Substitutions in a nanobody directed at a protein adenylyltransferase

Target, protein adenylyltransferase (possibly a single domain): MKVNKEHLFKKIISLIKKHGVKKVAIFGSYARGEEKPKSDIDILVEFSERKSLLDIVGIEQELSDALGMKVDLLTEKSISPYLIGRIKKEMKVIYE

Starting nanobody: EVQLVESGGGLVQAGGSLRLSCAASGFTFSDAHMGWYRQAPGKQRVVVASINNDGDAYYANSVKGRFTISRDNAKNTVYLQMNSLKPEDTAVYYCARLRFGGARISRSWGQGTQVTVSS

Computed backbone of the complex, before any changes:
């Protein structure tokens, strides 16, 4: 059974905004429309302020718990040129 | 090579306590961020607690107030004190080393230790 993607994306936005974000995008299988019921959701985030490793661990798990799915959170600051190029080809910005 | 060896798991009655230990080698432990994760059958592996090199800790809401993560840099060991255990805490518990060198968290895992809480 497929998840309503607009509802999912709005829920992601509502959960992550409280942590101070400039931009949120979906990439990977959910952006390509290739997701399966057990697929992880890949989220690219630009935070308004620098976050510690402990903060990121907490935010990633909070999203996973609330969504009932594994969340793979990618922060934009240290993305390799190869990875960012692939992400930008497919990503869907859901909040900016 | 990173090696993480968990111990201290077992069978315990609800309301009881256990203390897990994770002996670490293959990296500079005093600089490392460490965590405890757990995986119940058929579920995803989820964070229980994490601790940075300064000793600051994060706890999942489900364990806050009951579990305490700590570290002993002289022994290269991270601990999880689990109090007021519930059947819902039943899982394989994994020690992890956390790195943030790229855009995402990277985790190295131990083999896990079984914790079973009977009602």
């Amino acid at each position: 059974m497929k998840v309503n993607k607009e509802h999912l994306f709005k829920k992601i936005i509502s959960l992550i905004k409280k942590h101070g974000v400039k931009k949120v995008a979906i990439f990977g299988s959910y952006a390509r429309g290739e997701e399966k019921p057990k697929s992880d959701i890949d989220i690219l985030v630009e935070f308004s302020e620098r976050k510690s490793l402990l903060d990121i661990v907490g935010i990633e798990q909070e999203l996973s718990d609330a969504l009932g799915m594994k969340v793979d959170l990618l922060t934009e600051k240290s993305i390799s040129p190869y990875l960012i190029g692939r992400i930008k080809k497919e990503m869907k910005v859901i909040y900016e | 090579e990173v090696q993480l060896v968990e111990s201290g798991g077992g069978l315990v009655q609800a309301g009881g306590s256990l203390r897990l230990s994770c002996a670490a080698s293959g990296f500079t432990f005093s600089d490392a961020h460490m965590g405890w994760y757990r995986q119940a059958p058929g579920k995803q592996r989820v964070v229980v607690a994490s601790i940075n090199n300064d000793g600051d800790a994060y706890y999942a809401n489900s364990v806050k107030g009951r579990f305490t993560i700590s570290r002993d840099n002289a022994k290269n060991t991270v601990y999880l004190q689990m109090n007021s255990l519930k059947p819902e805490d039943t899982a394989v518990y994994y020690c992890a080393r956390l790195r943030f060198g790229g855009a995402r968290i990277s985790r190295s895992w131990g083999q896990g230790t079984q914790v079973t809480v009977s009602s």

All structures and effects on binding described here were computed predictions, not measurements.

1. F100N lowered predicted binding relative to the starting nanobody, which remained the template, the best design so far. In the binder's CDR3 loop, Phe100 had rested against target Leu53 and Thr75. With asparagine, the complex could not be modelled reliably, perhaps because a small polar amide made a poor partner for leucine.

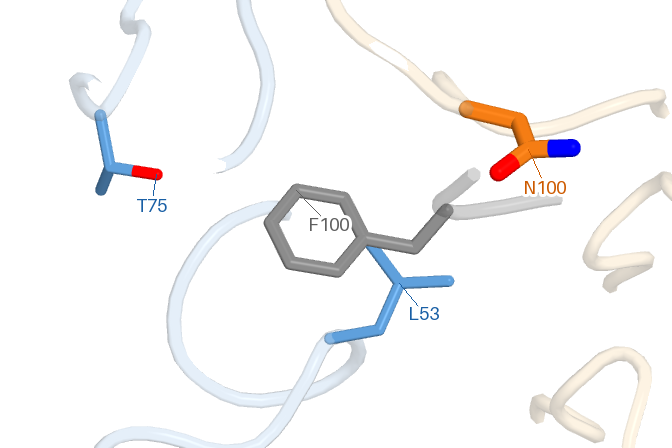
F100N beside target Leu53 and Thr75, with the old side chain gray, the new one orange and target residues blue. Dashes in these pictures mark polar contacts in a single prediction; the description keeps to bonds found in a majority of the models.

2. Judged against the template, G102I/S106A greatly diminished predicted binding and was dropped. In CDR3, Gly102 had only grazed target Ser78, and Ser106 had made no lasting contact. The candidate had no dependable placement. The loop may have needed glycine's flexibility, but neither substitution was tested alone.

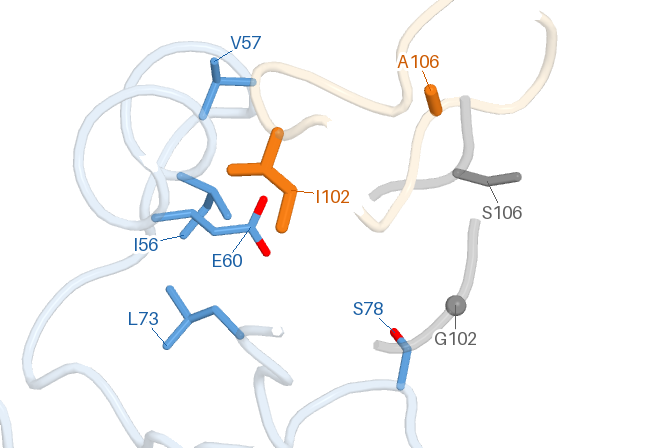
G102I/S106A overlaid on the template's pose, with target Ile56, Val57, Glu60, Leu73 and Ser78.

3. N52S/A103G was expected to strengthen binding, and this candidate became the template. Ser52 in CDR2 still touched target Leu54. Gly103 in CDR3 kept the backbone hydrogen bonds to target Thr75 but gave up alanine's packing against Leu74 and Ile79, while binder Tyr58 lost target Val57. These contacts did not explain the gain, which belonged to the pair.

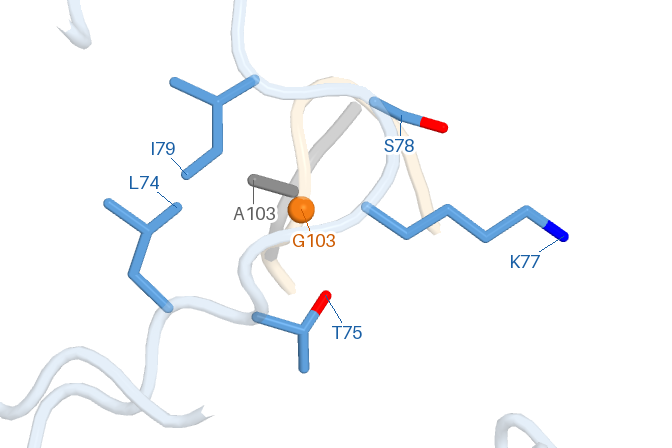
A103G with target Leu74, Thr75 and Ile79.

4. R104G was flagged for a predicted loss of affinity and set aside. Arg104 in CDR3 had leaned on target Leu74, whereas glycine only brushed Leu73 and Leu74. Binder Phe100 also lost its contact with target Thr75. Arginine's long side chain probably supplied packing and helped steady the loop.

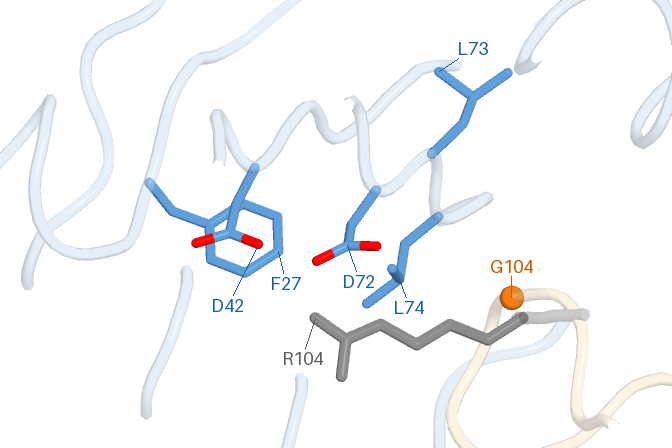
R104G with target Asp72, Leu73 and Leu74.

5. Under F100M, modelled affinity went up, and the substitution was carried forward. In the template, Phe100 had contacted target Leu53, Ile56 and Thr75; methionine kept only the two hydrophobic partners. Taken with the asparagine result, this suggested that the site favored a nonpolar side chain, and that a flexible one fitted better than a rigid ring.

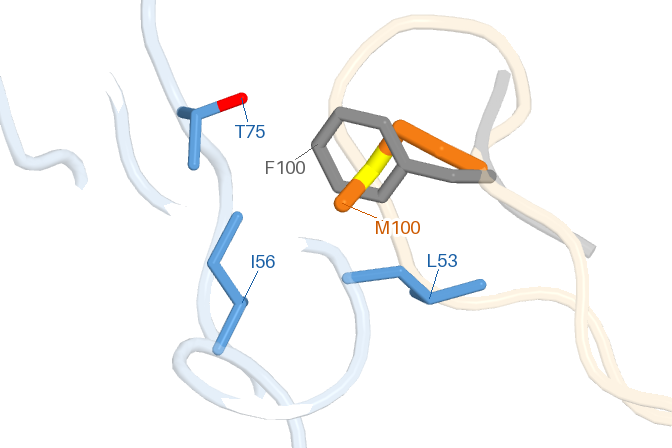
F100M with target Leu53, Ile56 and Thr75.

6. Y58K moved predicted binding upward and joined the template. Tyr58 in CDR2 had lain against target Gly58. Lysine instead packed against target Leu54 and Asp55 and formed a salt bridge with the aspartate. Its hydrocarbon stem and positive tip seemed well matched to neighboring greasy and acidic residues.

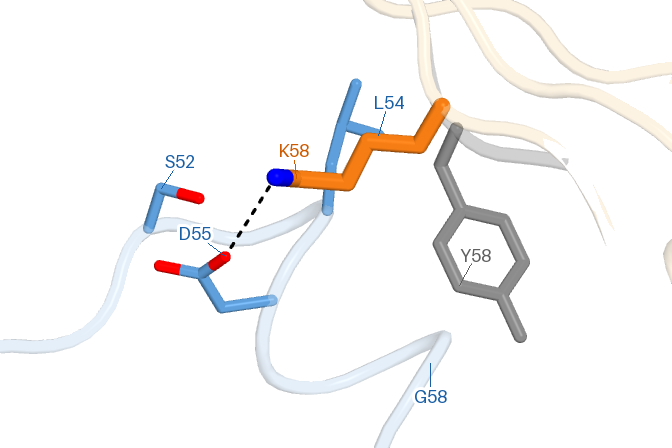
Y58K with target Leu54, Asp55 and Gly58.

7. Compared with the template, R104N/I105E gave far weaker predicted binding and was discarded. Arg104 had contacted target Leu74, and its CDR3 neighbor Ile105 had nestled among Leu53, Ile56, Val57 and Glu60 on a target helix. No reliable complex emerged. A carboxylate facing hydrophobic residues and another glutamate was a plausible cause, although the asparagine may have contributed.

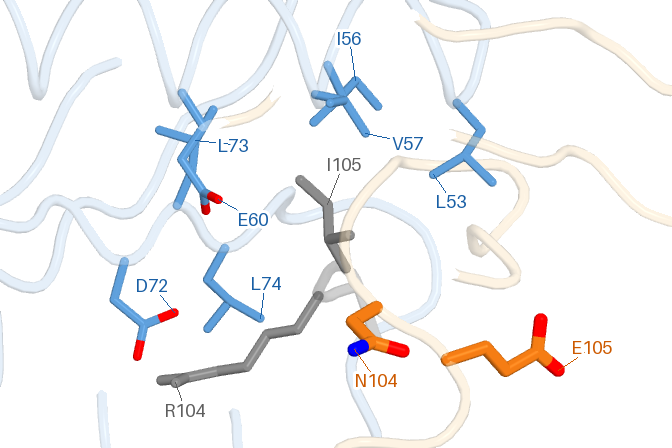
R104N/I105E overlaid on the template's pose, with target Leu53, Ile56, Val57, Glu60 and Leu74.

8. L98G/G103H was predicted to weaken binding severely and was not kept. Leu98 in CDR3 had lightly touched target Leu53, Leu54 and Val57, while Gly103 had hydrogen-bonded to target Thr75. The candidate's position on the target was uncertain. Removing leucine could have loosened the loop, adding histidine could have crowded it, or both.

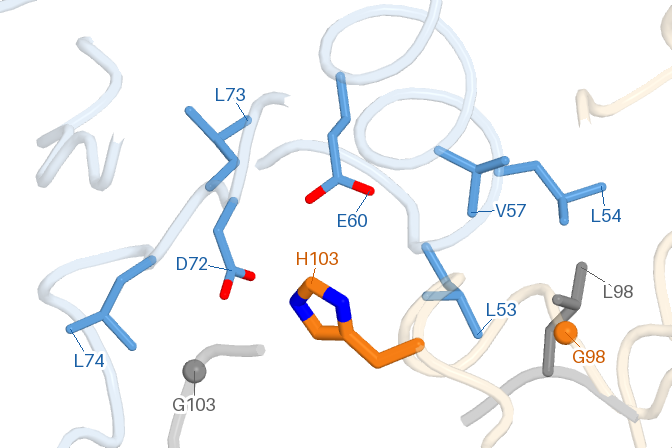
L98G/G103H overlaid on the template's pose, with target Leu53, Leu54, Val57 and Leu74.

9. G103Y registered a computed affinity loss, so glycine stayed. Tyrosine added packing against target Leu74, Leu83 and Ile84, plus a hydrogen bond to the Ile84 backbone. It preserved glycine's backbone-to-backbone bond with target Thr75 but lost the other hydrogen bond to that residue. The geometry at Thr75 may have mattered more than the extra contacts.

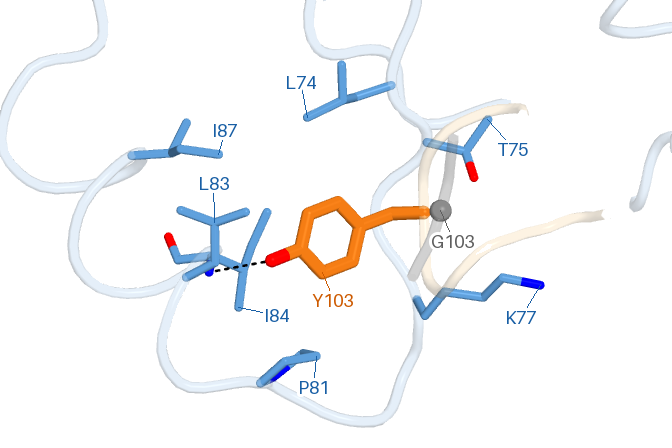
G103Y with target Leu74, Thr75, Leu83 and Ile84.

10. Under H33D, predicted affinity held about steady, and the template was unchanged. His33 in CDR1 had packed against target Leu53. Aspartate reached both Leu53 and Leu54, and binder Arg104 picked up a contact with target Asp72. A charged group presumably gained little from touching leucines.

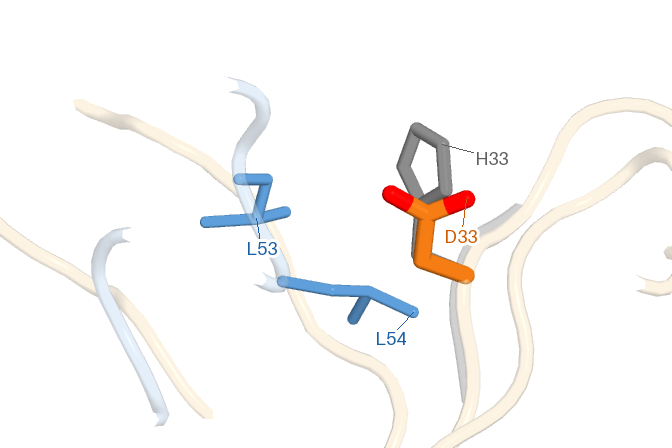
H33D with target Leu53 and Leu54.

11. K58E sent predicted binding sharply downward and was rejected. Lys58 had packed against target Leu54 and paired with Asp55; with glutamate, no trustworthy binding arrangement was found. Reversing the charge probably turned attraction into repulsion. That reading fitted the order at this position: positive lysine, then neutral tyrosine, then negative glutamate.

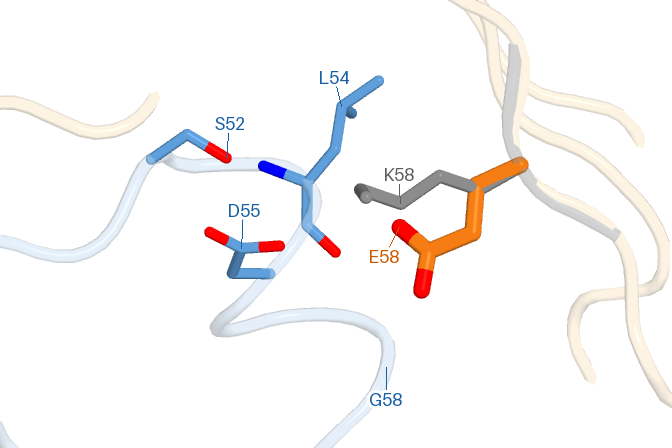
K58E overlaid on the template's pose, with target Leu54, Asp55 and Gly58.

12. Judged against the template, H33D/L98I conferred little change in modelled binding and was not adopted. Asp33 again added target Leu54 to histidine's Leu53 contact. Ile98 packed against target Leu53, which leucine had only skimmed, but binder Ile105 lost its own contact with that residue. One contact may simply have replaced another.

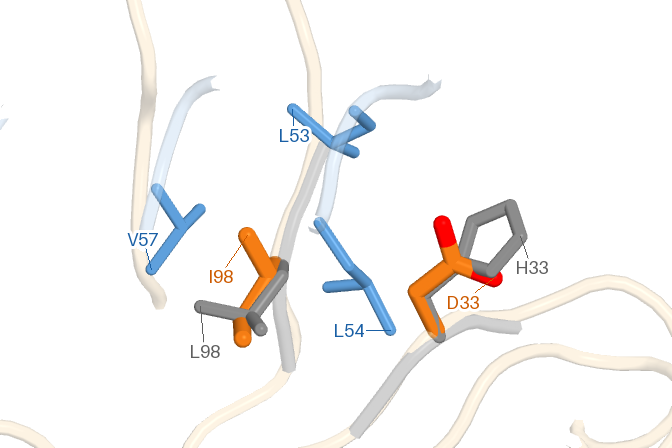
H33D/L98I with target Leu53, Leu54 and Val57.

13. S52N/G103A, which restored two starting residues, was expected to weaken binding, so serine and glycine stayed. Asn52 packed against target Leu54, which Ser52 by then hardly reached. Ala103 regained target Leu74 and Ile79 while keeping the Thr75 hydrogen bonds. The outcome agreed with candidate 3, but again the contacts did not account for it and the two positions were not separated.

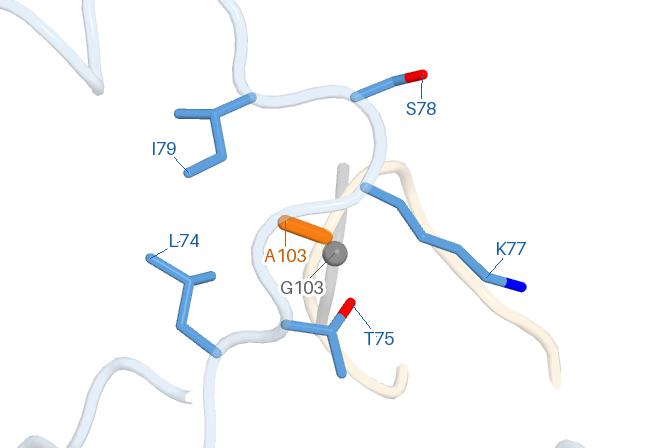
G103A with target Leu74, Thr75 and Ile79.

14. N53S came out as roughly neutral for predicted affinity and was left out. Neither asparagine nor serine at this CDR2 position made a persistent contact with the target, so there was probably little to gain or lose.

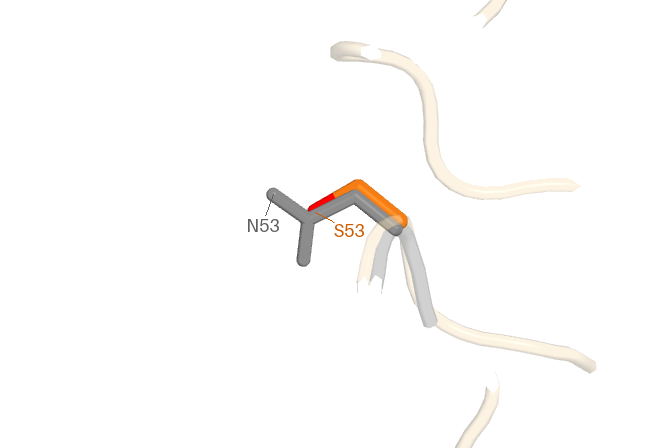
N53S, with no target residue near enough to be drawn.

15. Under R99Q, computed affinity stayed about level, and the template kept arginine. Both residues at this CDR3 position made only glancing contact with target Leu53. Unlike Lys58, Arg99 had no salt bridge to the target, which may explain why its charge was dispensable.

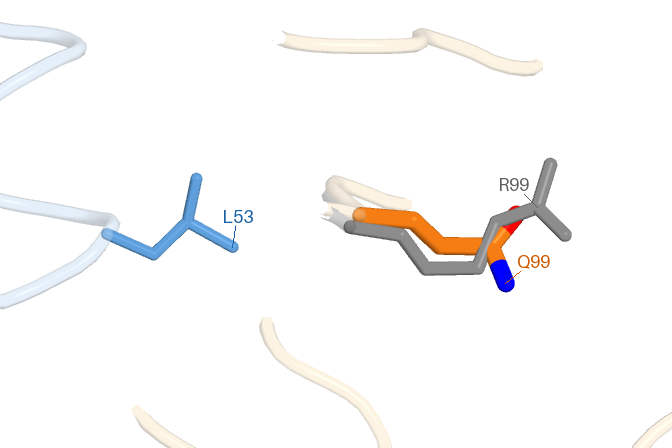
R99Q with target Leu53.

16. D56M moved predicted binding in no clear direction and was not retained. Aspartate and methionine alike scarcely reached target Leu54 from this CDR2 position. A hydrophobic side chain apparently offered little at the fringe of the interface.

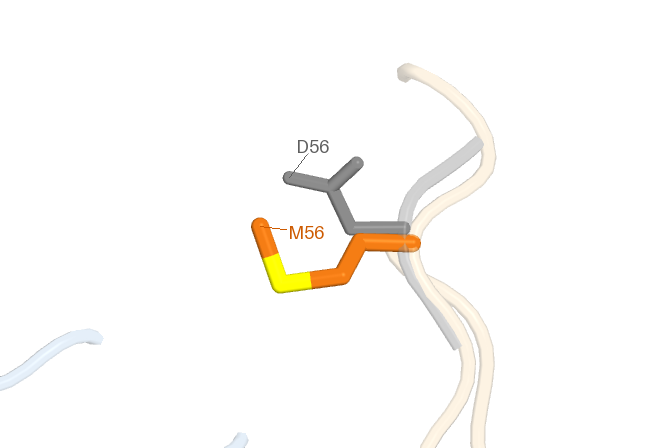
D56M, with no target residue near enough to be drawn.

The best design overall was candidate 6, which carried N52S/Y58K/F100M/A103G. It was predicted to bind far better than the starting nanobody, and its interface was modelled with confidence.

Final nanobody: EVQLVESGGGLVQAGGSLRLSCAASGFTFSDAHMGWYRQAPGKQRVVVASISNDGDAKYANSVKGRFTISRDNAKNTVYLQMNSLKPEDTAVYYCARLRMGGGRISRSWGQGTQVTVSS

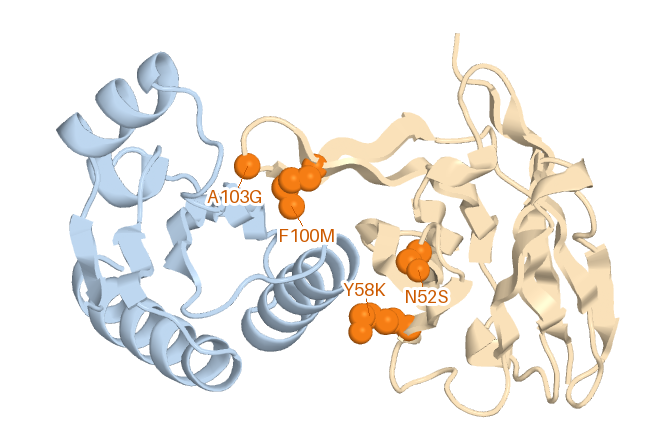
The final complex, with the target pale blue, the binder pale orange and the side chains that differ from the start as orange spheres.

The predictions favored a binder that covered the target's hydrophobic helical patch at Leu53, Ile56 and Val57 with nonpolar side chains, chiefly a flexible Met100 and a branched Ile105. Binder His33 and Ser50 added packing against target Leu53 and Leu54 respectively, and framework Val46 and Val47 met target Gln61, with Val47 also reaching Val57. Positive residues complemented the nearby acids: binder Lys58 paired with target Asp55, and binder Arg107, which was never varied, with target Glu60.

Along the target's strand, the predictions favored backbone hydrogen bonds from binder position 103 to Thr75, best with Gly103 accompanied by Ser52, and a long side chain such as Arg104 against target Leu74. In the binder, they disfavored a negative charge at 58, a small polar residue at 100, a bulky ring at 103 and removal of the side chain at 104. G102I/S106A, R104N/I105E and L98G/G103H were strongly disfavored as pairs, with the individual contributions unresolved. The substitutions tried at binder positions 33, 53, 56 and 99 made little predicted difference.